Editing an antibody Fv against a Sphingomonas DUF3887 protein

A tyrosine stands on one of the target's strands, offering a binder both a flat ring to lean on and a hydroxyl for hydrogen bonding. The target is a DUF3887 domain-containing protein from Sphingomonas, and the site spans several strands and an adjoining helical stretch. Plausible as they may look, the structures and binding effects described here are all computed, not measured.

The target sequence is: MRLGLIAVAALTMTTAATGQTAEQGQYASQLRTMLTAVAGGTCPEALMGEGLLKACREQLPQMAPAIKAAGAIQSVKLDKAQDANGQRYEKYTVSFASGKPSTWVIGGLKDGRFEAVYSLGD

The starting Fv is: VH: QVELVQSGAEVKKPGESLKISCKGSGYEDPYGLIGWVRQAPGKGLEWMGIIDYQFEDERYSPSFQGQVTISADKSISTAYLQWSSLKASDTAMYYCARKEDPTHPGYFTYWGQGTLVTVSS VL: DIALTQPASVSGSPGQSITISCTGTSSDVRGYTDTSWYQQHPGKAPKLMIYEVSKRPSGVSNRFSGSKSGNTASLTISGLQAEDEADYYCSSFLILKNLWVFGGGTKLTVL

Predicted complex (target, then binder):
């Protein structure tokens, strides 16, 4: 009960709810875990399918210092979700302590592992 | 089988607008990653930008930022490249190309046949 | 400054092997970890010949091979044939910038 009227007003203004499914974001915690692990120099095998894990390891030397330099993750906000070919994909805006947000897609969950995690830039 | 079919050749005058298209078929994955590549006559390939048309999210090469508009209509699996005011230097072949797997950087597996744009007085 | 440098032309005789180089020249060289090669015959769209430095798509002859050493990727064509005469482009993805870059292209002549 620490949020008060300001938090309720922000939720009431859920303009995202009229055009987006912010309440249906399912992968925010896994995305945070993956980005945190990559910043620490590891690819979390428990969350990554074989193809994604290979791509992560190949890109890790470049990705790890870049994500670490962005600082702590401050928020992981769902922008949009799409279902295609029986697979769910979610787009997030990730805000970092450095102040520069970035956009990420995560999806293709199969047997507890994601087949896709990628940045759209920024 | 993946196929990219581009709109036909265009002959234009400087100052005219143009929108060319790239219709994809034969894929059902959520990655609508279509890149646009320019090739001026007798010159090399230049990456112009890319769009993920499932999320309608585009990115431009710094050399082309503000020069063209990349857009899409996901309902018909079609990407577009658009100029508001053509210049003679826009005379080139324009290819669309599909990146099949966004988690593996660096390559485009399928290419459209090209759209020749000729801009002359 | 984002550039991939290729020789403008190379030539070889039927049956020989030739190598085309592709060298990253910008401060973002560390992002040149994934290189692809495209063949383009006159009037045709580019065709992917090599991806992920050294892998061949289905249907591409094993006469085409790719490798990388430091900031230089190489395409090698062994057993050179007349139909190999074309333009060849390397490309790389700059992961830190989310950009694709093409080399300037190399015209291969088969003598």
């Amino acid at each position: 009960m620490r949020l008060g009227l300001i938090a309720v007003a922000a939720l009431t203004m859920t303009t995202a709810a009229t055009g987006q499914t912010a309440e249906q974001g399912q992968y925010a915690s896994q995305l945070r875990t993956m980005l945190t692990a990559v910043a620490g120099g590891t690819c979390p095998e428990a969350l990554m399918g074989e193809g994604l894990l290979k791509a992560c390891r190949e890109q890790l030397p470049q990705m790890a210092p870049a994500i670490k330099a962005a600082g702590a993750i401050q928020s992981v906000k769902l922008d949009k979700a799409q279902d295609a070919n029986g697979q769910r994909y979610e787009k997030y805006t990730v805000s970092f302590a450095s102040g520069k947000p970035s956009t990420w897609v995560i999806g293709g969950l199969k047997d507890g592992r994601f087949e896709a995690v990628y940045s759209l830039g920024d | 089988q993946v196929e990219l079919v581009q709109s036909g050749a265009e002959v234009k005058k400087p100052g005219e607008s143009l929108k060319i298209s790239c219709k994809g078929s034969g894929y059902e994955d959520p990655y609508g990653l279509i890149g646009w590549v320019r090739q001026a006559p007798g010159k090399g390939l230049e990456w112009m930008g890319i769009i993920d048309y499932q999320f309608e999210d585009e990115r431009y090469s710094p050399s082309f930022q503000g020069q063209v508009t990349i857009s899409a209509d996901k309902s018909i699996s079609t990407a577009y490249l658009q100029w508001s005011s053509l210049k003679a230097s826009d005379t080139a072949m324009y290819y669309c190309a599909r990146k099949e797997d966004p988690t593996h950087p660096g390559y485009f597996t399928y290419w459209g046949q090209g759209t020749l744009v000729t801009v002359s007085s | 400054d984002i550039a991939l440098t290729q020789p403008a032309s190379v030539s070889g005789s039927p049956g020989q092997s030739i190598t085309i180089s592709c060298t990253g020249t910008s401060s973002d060289v560390r992002g040149y970890t994934d290189t692809s090669w495209y063949q383009q015959h006159p009037g045709k769209a580019p065709k992917l010949m090599i991806y992920e430095v050294s892998k061949r798509p289905s249907g591409v002859s094993n006469r085409f091979s790719g490798s990388k050493s430091g900031n230089t990727a190489s395409l090698t064509i062994s057993g050179l044939q007349a139909e190999d005469e074309a333009d060849y482009y390397c490309s790389s993805f700059l992961i830190l910038k989310n950009l694709w870059v093409f080399g300037g292209g190399t015209k291969l002549t088969v003598l």

Binder residues are marked HC for the heavy chain or LC for the light chain, and unmarked residues belong to the target. Numbering runs sequentially along each chain and follows no antibody scheme. Each design is made from, and compared with, the best one so far, called the reference.

The first design makes the edit HC F55N in CDR-H2, where the phenylalanine lies against Lys80, Gln82, Tyr89, Lys91 and Val105. Predicted binding is far weaker, and no reliable bound arrangement emerges. A small polar amide probably cannot replace a ring that covers aromatic and aliphatic surface, including the hydrocarbon stems of the lysines.

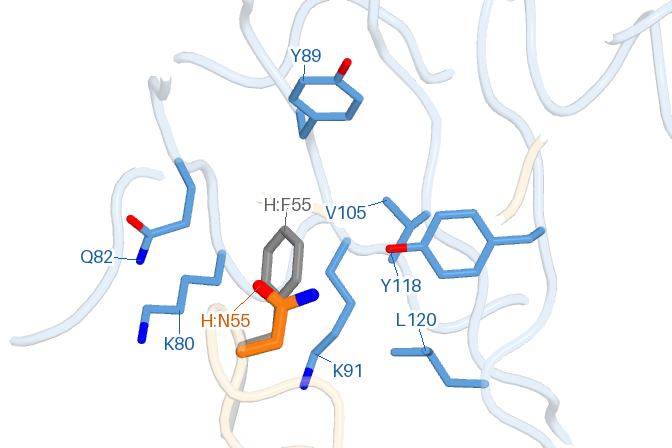
HC F55N is overlaid on the earlier pose near Lys80, Tyr89, Lys91 and Val105, with the old side chain gray, the new one orange and target residues blue. Throughout, dashed lines are the polar contacts of just the one model drawn; a bond that most other predictions lack is treated as absent in the text.

LC N98Q lengthens a CDR-L3 asparagine that only grazes Ser119 and Gly121. Predicted affinity is essentially unchanged. The glutamine brushes those residues and Leu120, while a hydrogen bond to Gln82 passes from HC Lys74 to the backbone of HC Gln54. The extra length seems to find nothing firm to hold, and the edit is not kept.

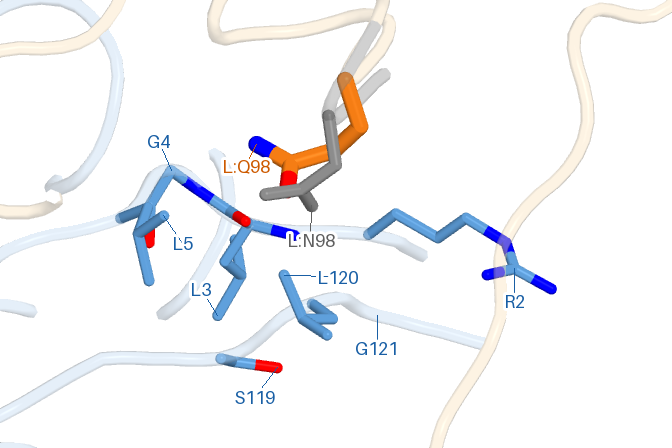
LC N98Q is shown beside Ser119, Leu120 and Gly121.

HC F55K puts lysine in place of the ring that rests between Lys80, Lys91 and their neighbors. This is predicted to diminish binding sharply, and the Fv cannot be placed with confidence. Besides giving up the ring, the edit brings a positive charge toward two target lysines, which is likely unfavorable.

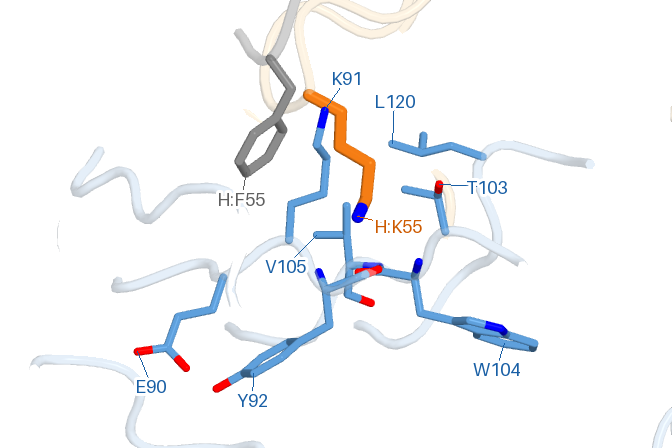
HC F55K is overlaid on the earlier pose near Glu90, Lys91 and Val105.

In CDR-L3, LC L96I exchanges a leucine that touches Gln62 for its isomer. Predicted binding stays level, and the reference stands. The isoleucine makes no lasting contact with the target, which suggests that the touch on Gln62 is worth little in this pose.

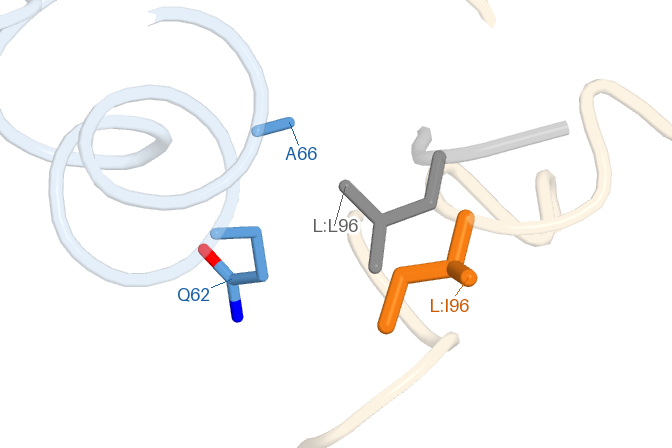
LC L96I appears with Gln62 and Ala66.

HC F55G removes the side chain that covers the strand surface around Tyr89 and Val105. Predicted affinity is much lower, with no dependable pose. Glycine adds neither charge nor bulk, so loss of the ring is the simplest explanation, though a looser loop may contribute.

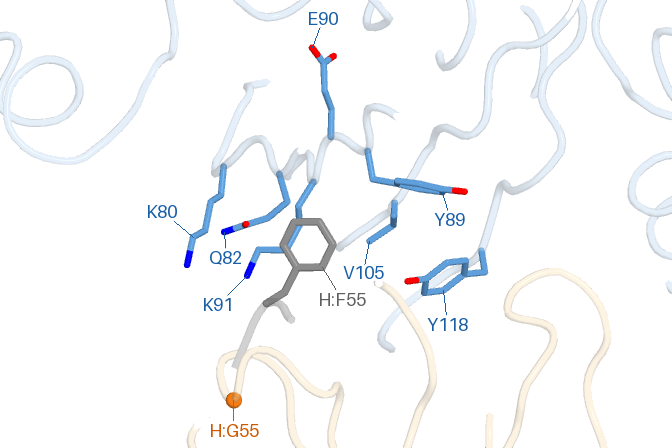
HC F55G is overlaid on the earlier pose among Lys80, Gln82, Tyr89 and Val105.

HC E28T alters a CDR-H1 glutamate that just reaches Asn85, in a target loop. The edit is predicted to boost binding, and this design becomes the reference. The threonine's backbone hydrogen-bonds to Asn85. Elsewhere, HC Phe55 adds contact with Glu90 and HC His104 bonds to Glu58, while HC Asp57 leaves Leu120. Because the bond to Asn85 uses the main chain, the short, branched residue may help by shaping its own loop.

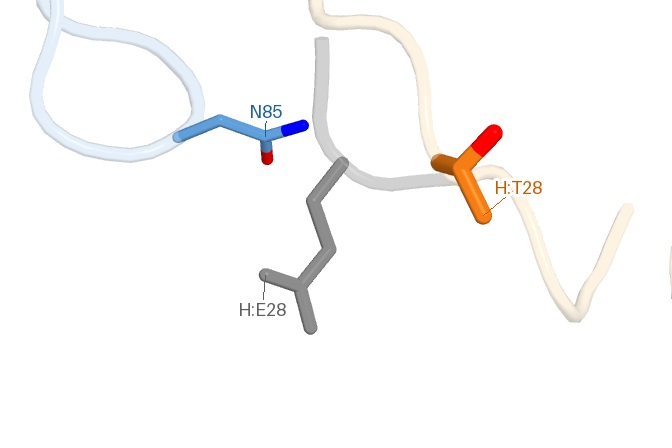
HC E28T is shown beside Asn85, with the earlier binder overlaid on this design's pose.

HC D57Y replaces a CDR-H2 aspartate that lies against Lys91 and forms a salt bridge with it. Predicted binding is much weaker. The tyrosine rests on Leu120 and bonds to its backbone, and HC Arg59 gains a salt bridge with Asp122. These additions apparently cannot make up for the lost charge pair at Lys91.

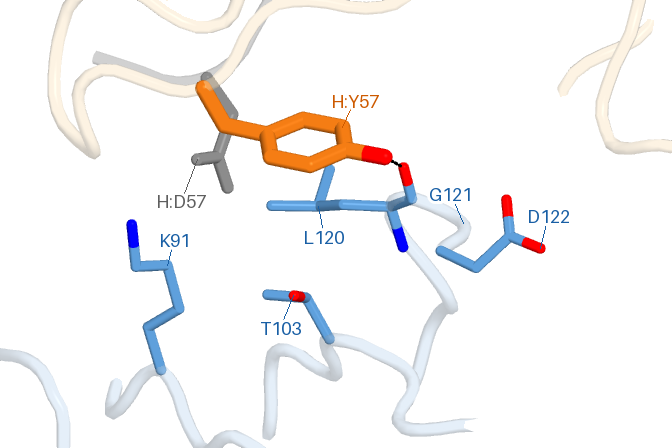
HC D57Y is drawn with Lys91, Leu120 and Asp122.

LC N98F puts an aromatic ring where the asparagine, in the present reference, leans on Leu120. The result is a far lower predicted affinity. The ring meets Ser119 and Leu120, but despite some gains elsewhere, HC Tyr31 loses Tyr118 and CDR-H3 loses hydrogen bonds to Glu58 and Gln59. Bulk here seems to disturb the fit of the heavy chain.

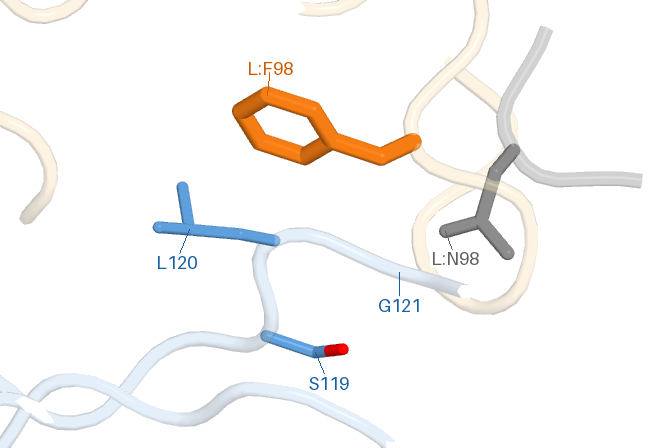
LC N98F sits alongside Ser119, Leu120 and Gly121.

HC P102Y changes the CDR-H3 proline that rests on Tyr118, the strand tyrosine introduced above. It is predicted to diminish binding greatly. The new side chain lies on Glu115 and Ala116 instead, and neighboring HC Thr103 loses both its contact with Leu52 and its backbone bond to Gln59. Proline probably does two jobs, covering Tyr118 and holding the loop in shape.

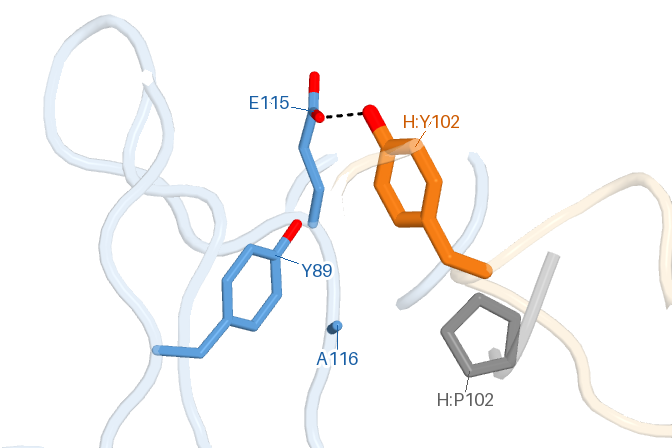
HC P102Y is shown near Tyr89, Glu115 and Ala116, with the earlier binder overlaid on this design's pose.

HC D57G takes away the side chain paired with Lys91. Predicted affinity is far lower, and the bound pose is uncertain. Since a large replacement and a tiny one fare alike, the missing carboxylate is a likelier cause than size.

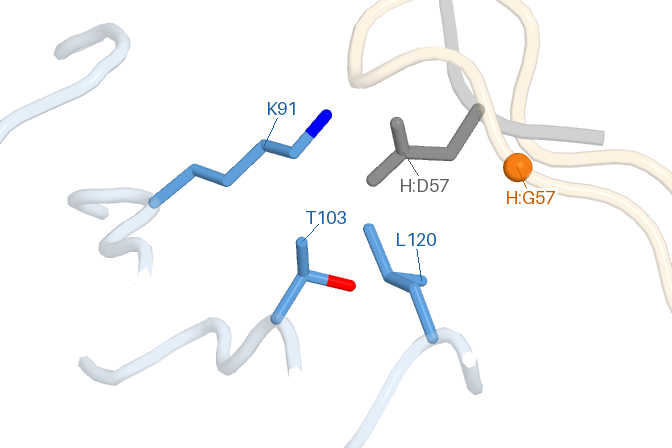
HC D57G appears with target residues Lys91, Thr103 and Leu120.

LC I95K edits a CDR-L3 isoleucine seated on the helical residues Gln59, Gln62 and Met63. Here predicted binding is far weaker. The lysine touches and hydrogen-bonds to Gln59 but gives up the other two, and the pose shifts, with HC Thr103 leaving Leu52. A flexible, charged chain is presumably a poor substitute for compact nonpolar packing near Met63.

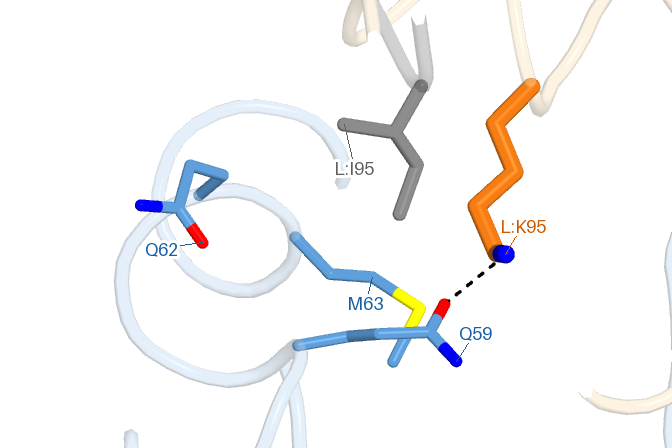
LC I95K is drawn against Gln59, Gln62 and Met63.

HC D52M replaces the CDR-H2 aspartate that hydrogen-bonds to Tyr118. The edit is predicted to diminish binding severely. Methionine makes nonpolar contact with Val105 and Tyr118, but the hydrogen bond is gone, as is the one between HC Thr28 and Asn85. Tyr118 appears to need a polar partner here, and extra packing does not stand in for one.

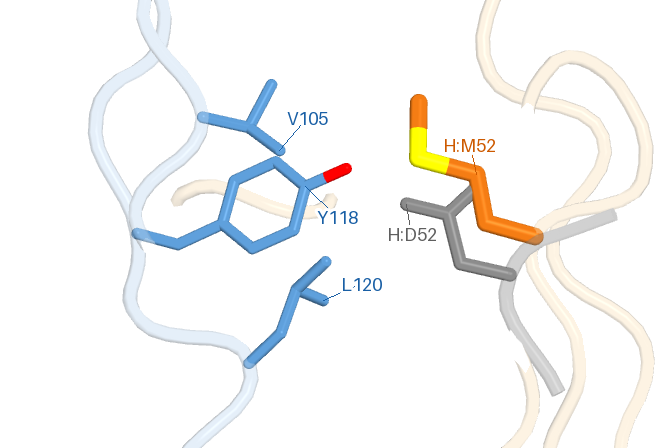
HC D52M is shown with Val105, Tyr118 and Leu120.

LC N98S shortens the asparagine that lies against Leu120. Predicted affinity is higher, so the edit joins HC E28T in the reference. Serine only skims Leu120 and Gly121, yet HC Phe55 now reaches Ala81 and HC Arg59 reaches Gly121. Room may be limited at this position: flexible glutamine is tolerated, rigid phenylalanine is not, and serine may let other residues settle closer.

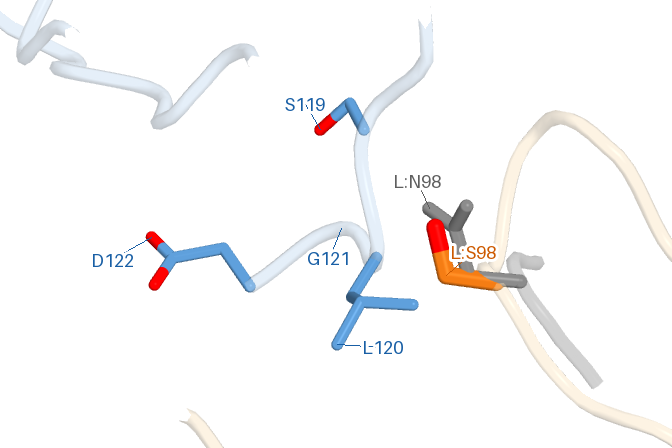
LC N98S lies beside the stretch from Ser119 to Asp122.

HC F55W enlarges the ring that now contacts Lys80, Ala81, Gln82, Tyr89, Glu90, Lys91 and Val105. Predicted binding is much weaker. Tryptophan keeps all of these except Ala81, but the Fv moves and HC Thr103 loses Leu52. Taken with the other edits here, this suggests that the patch selects for phenylalanine's size as well as its aromatic character.

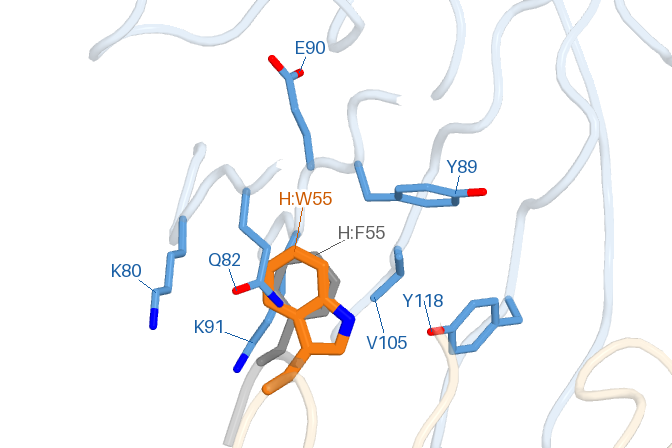
HC F55W is drawn among Lys80, Gln82, Tyr89, Lys91 and Val105.

LC R30N changes a CDR-L1 arginine that has no persistent contact with the target. Predicted affinity is about the same, and the arginine stays. The asparagine finds no stable partner either, so the position seems to matter little in this pose.

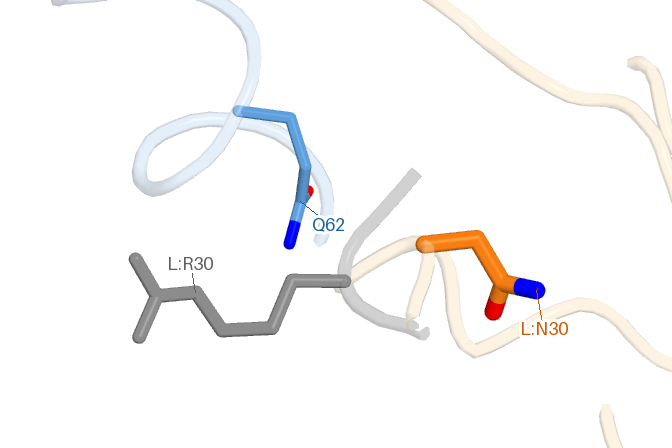
LC R30N is shown with Gln62.

LC F93R replaces a CDR-L3 phenylalanine that likewise has no settled hold on the target. Predicted binding is stronger, and the edit is carried forward. The arginine hydrogen-bonds to the backbone of Ser119 and Leu120, and the pose shifts. HC Leu33 now meets Tyr118, HC Asp57 regains Leu120 and LC Arg30 reaches Ala66, while some contacts lapse, including that of HC Tyr31 with Tyr89. Arginine's length and hydrogen-bond donors probably let it engage main-chain carbonyls that phenylalanine cannot use.

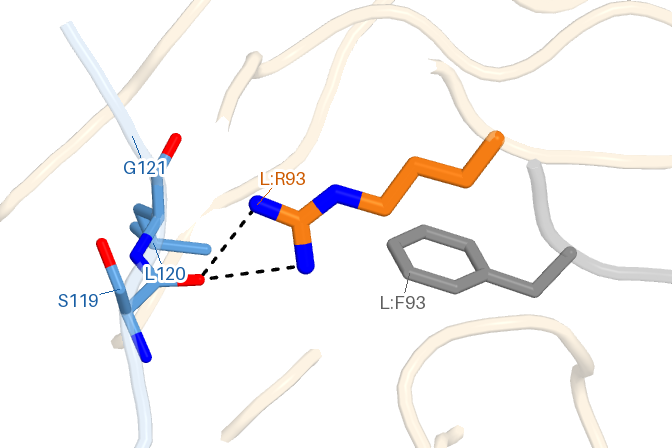
LC F93R appears next to Ser119, Leu120 and Gly121.

HC L33I moves the branch point of the CDR-H1 leucine that rests on Tyr118. Predicted affinity is lower, and the leucine is retained. Isoleucine still touches Tyr118, and some packing is gained elsewhere, but HC Arg59 loses its bond to the Leu120 backbone, LC Arg30 its salt bridge with Asp122, and LC Leu96 its contact with Met63. The local contact does not explain the result, though these indirect losses may.

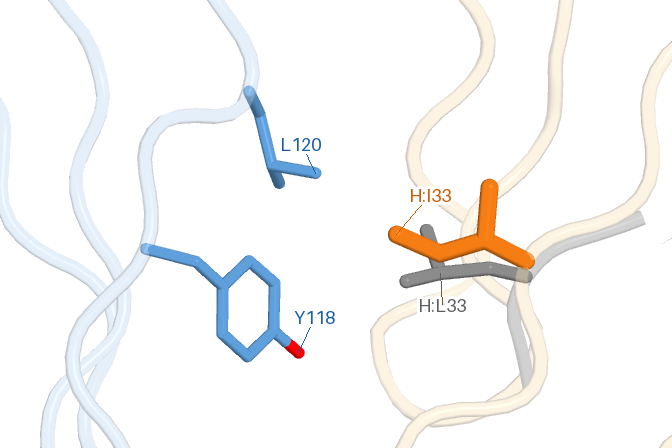
HC L33I is drawn with Tyr118 and Leu120.

The best design overall combines HC E28T, LC N98S and LC F93R. Its predicted binding is far stronger than that of the starting Fv, and its interface is modelled with confidence.

Its sequence is: VH: QVELVQSGAEVKKPGESLKISCKGSGYTDPYGLIGWVRQAPGKGLEWMGIIDYQFEDERYSPSFQGQVTISADKSISTAYLQWSSLKASDTAMYYCARKEDPTHPGYFTYWGQGTLVTVSS VL: DIALTQPASVSGSPGQSITISCTGTSSDVRGYTDTSWYQQHPGKAPKLMIYEVSKRPSGVSNRFSGSKSGNTASLTISGLQAEDEADYYCSSRLILKSLWVFGGGTKLTVL

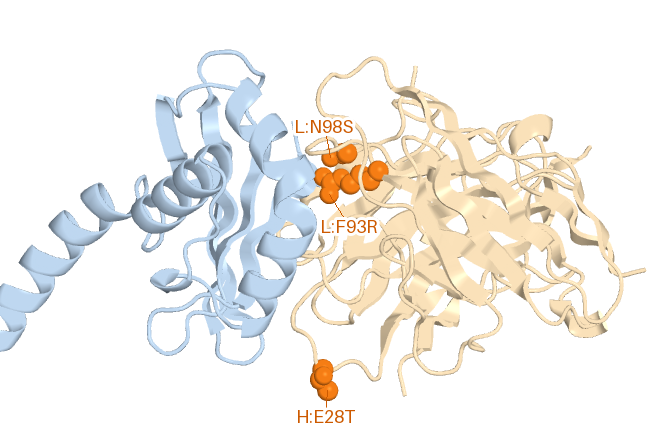
The whole final complex is shown with the target pale blue, the binder pale orange and the side chains that differ from the start as orange spheres.

Against this target, the predictions favor a binder anchored on the strands by CDR-H2: phenylalanine at HC 55 on the patch around Tyr89 and Val105, aspartate at HC 57 for Lys91, and aspartate at HC 52 for Tyr118. That tyrosine is best flanked by proline at HC 102 and leucine at HC 33, while the helical side prefers nonpolar isoleucine to lysine at LC 95.

Predicted gains come from around this core, with a long hydrogen-bond donor at LC 93 for the backbone of Ser119 and Leu120, a small polar residue at LC 98, and threonine at HC 28 beside Asn85. The predictions argue against resizing the ring at HC 55, giving up either aspartate for extra packing, and placing aromatic bulk at LC 98 or HC 102.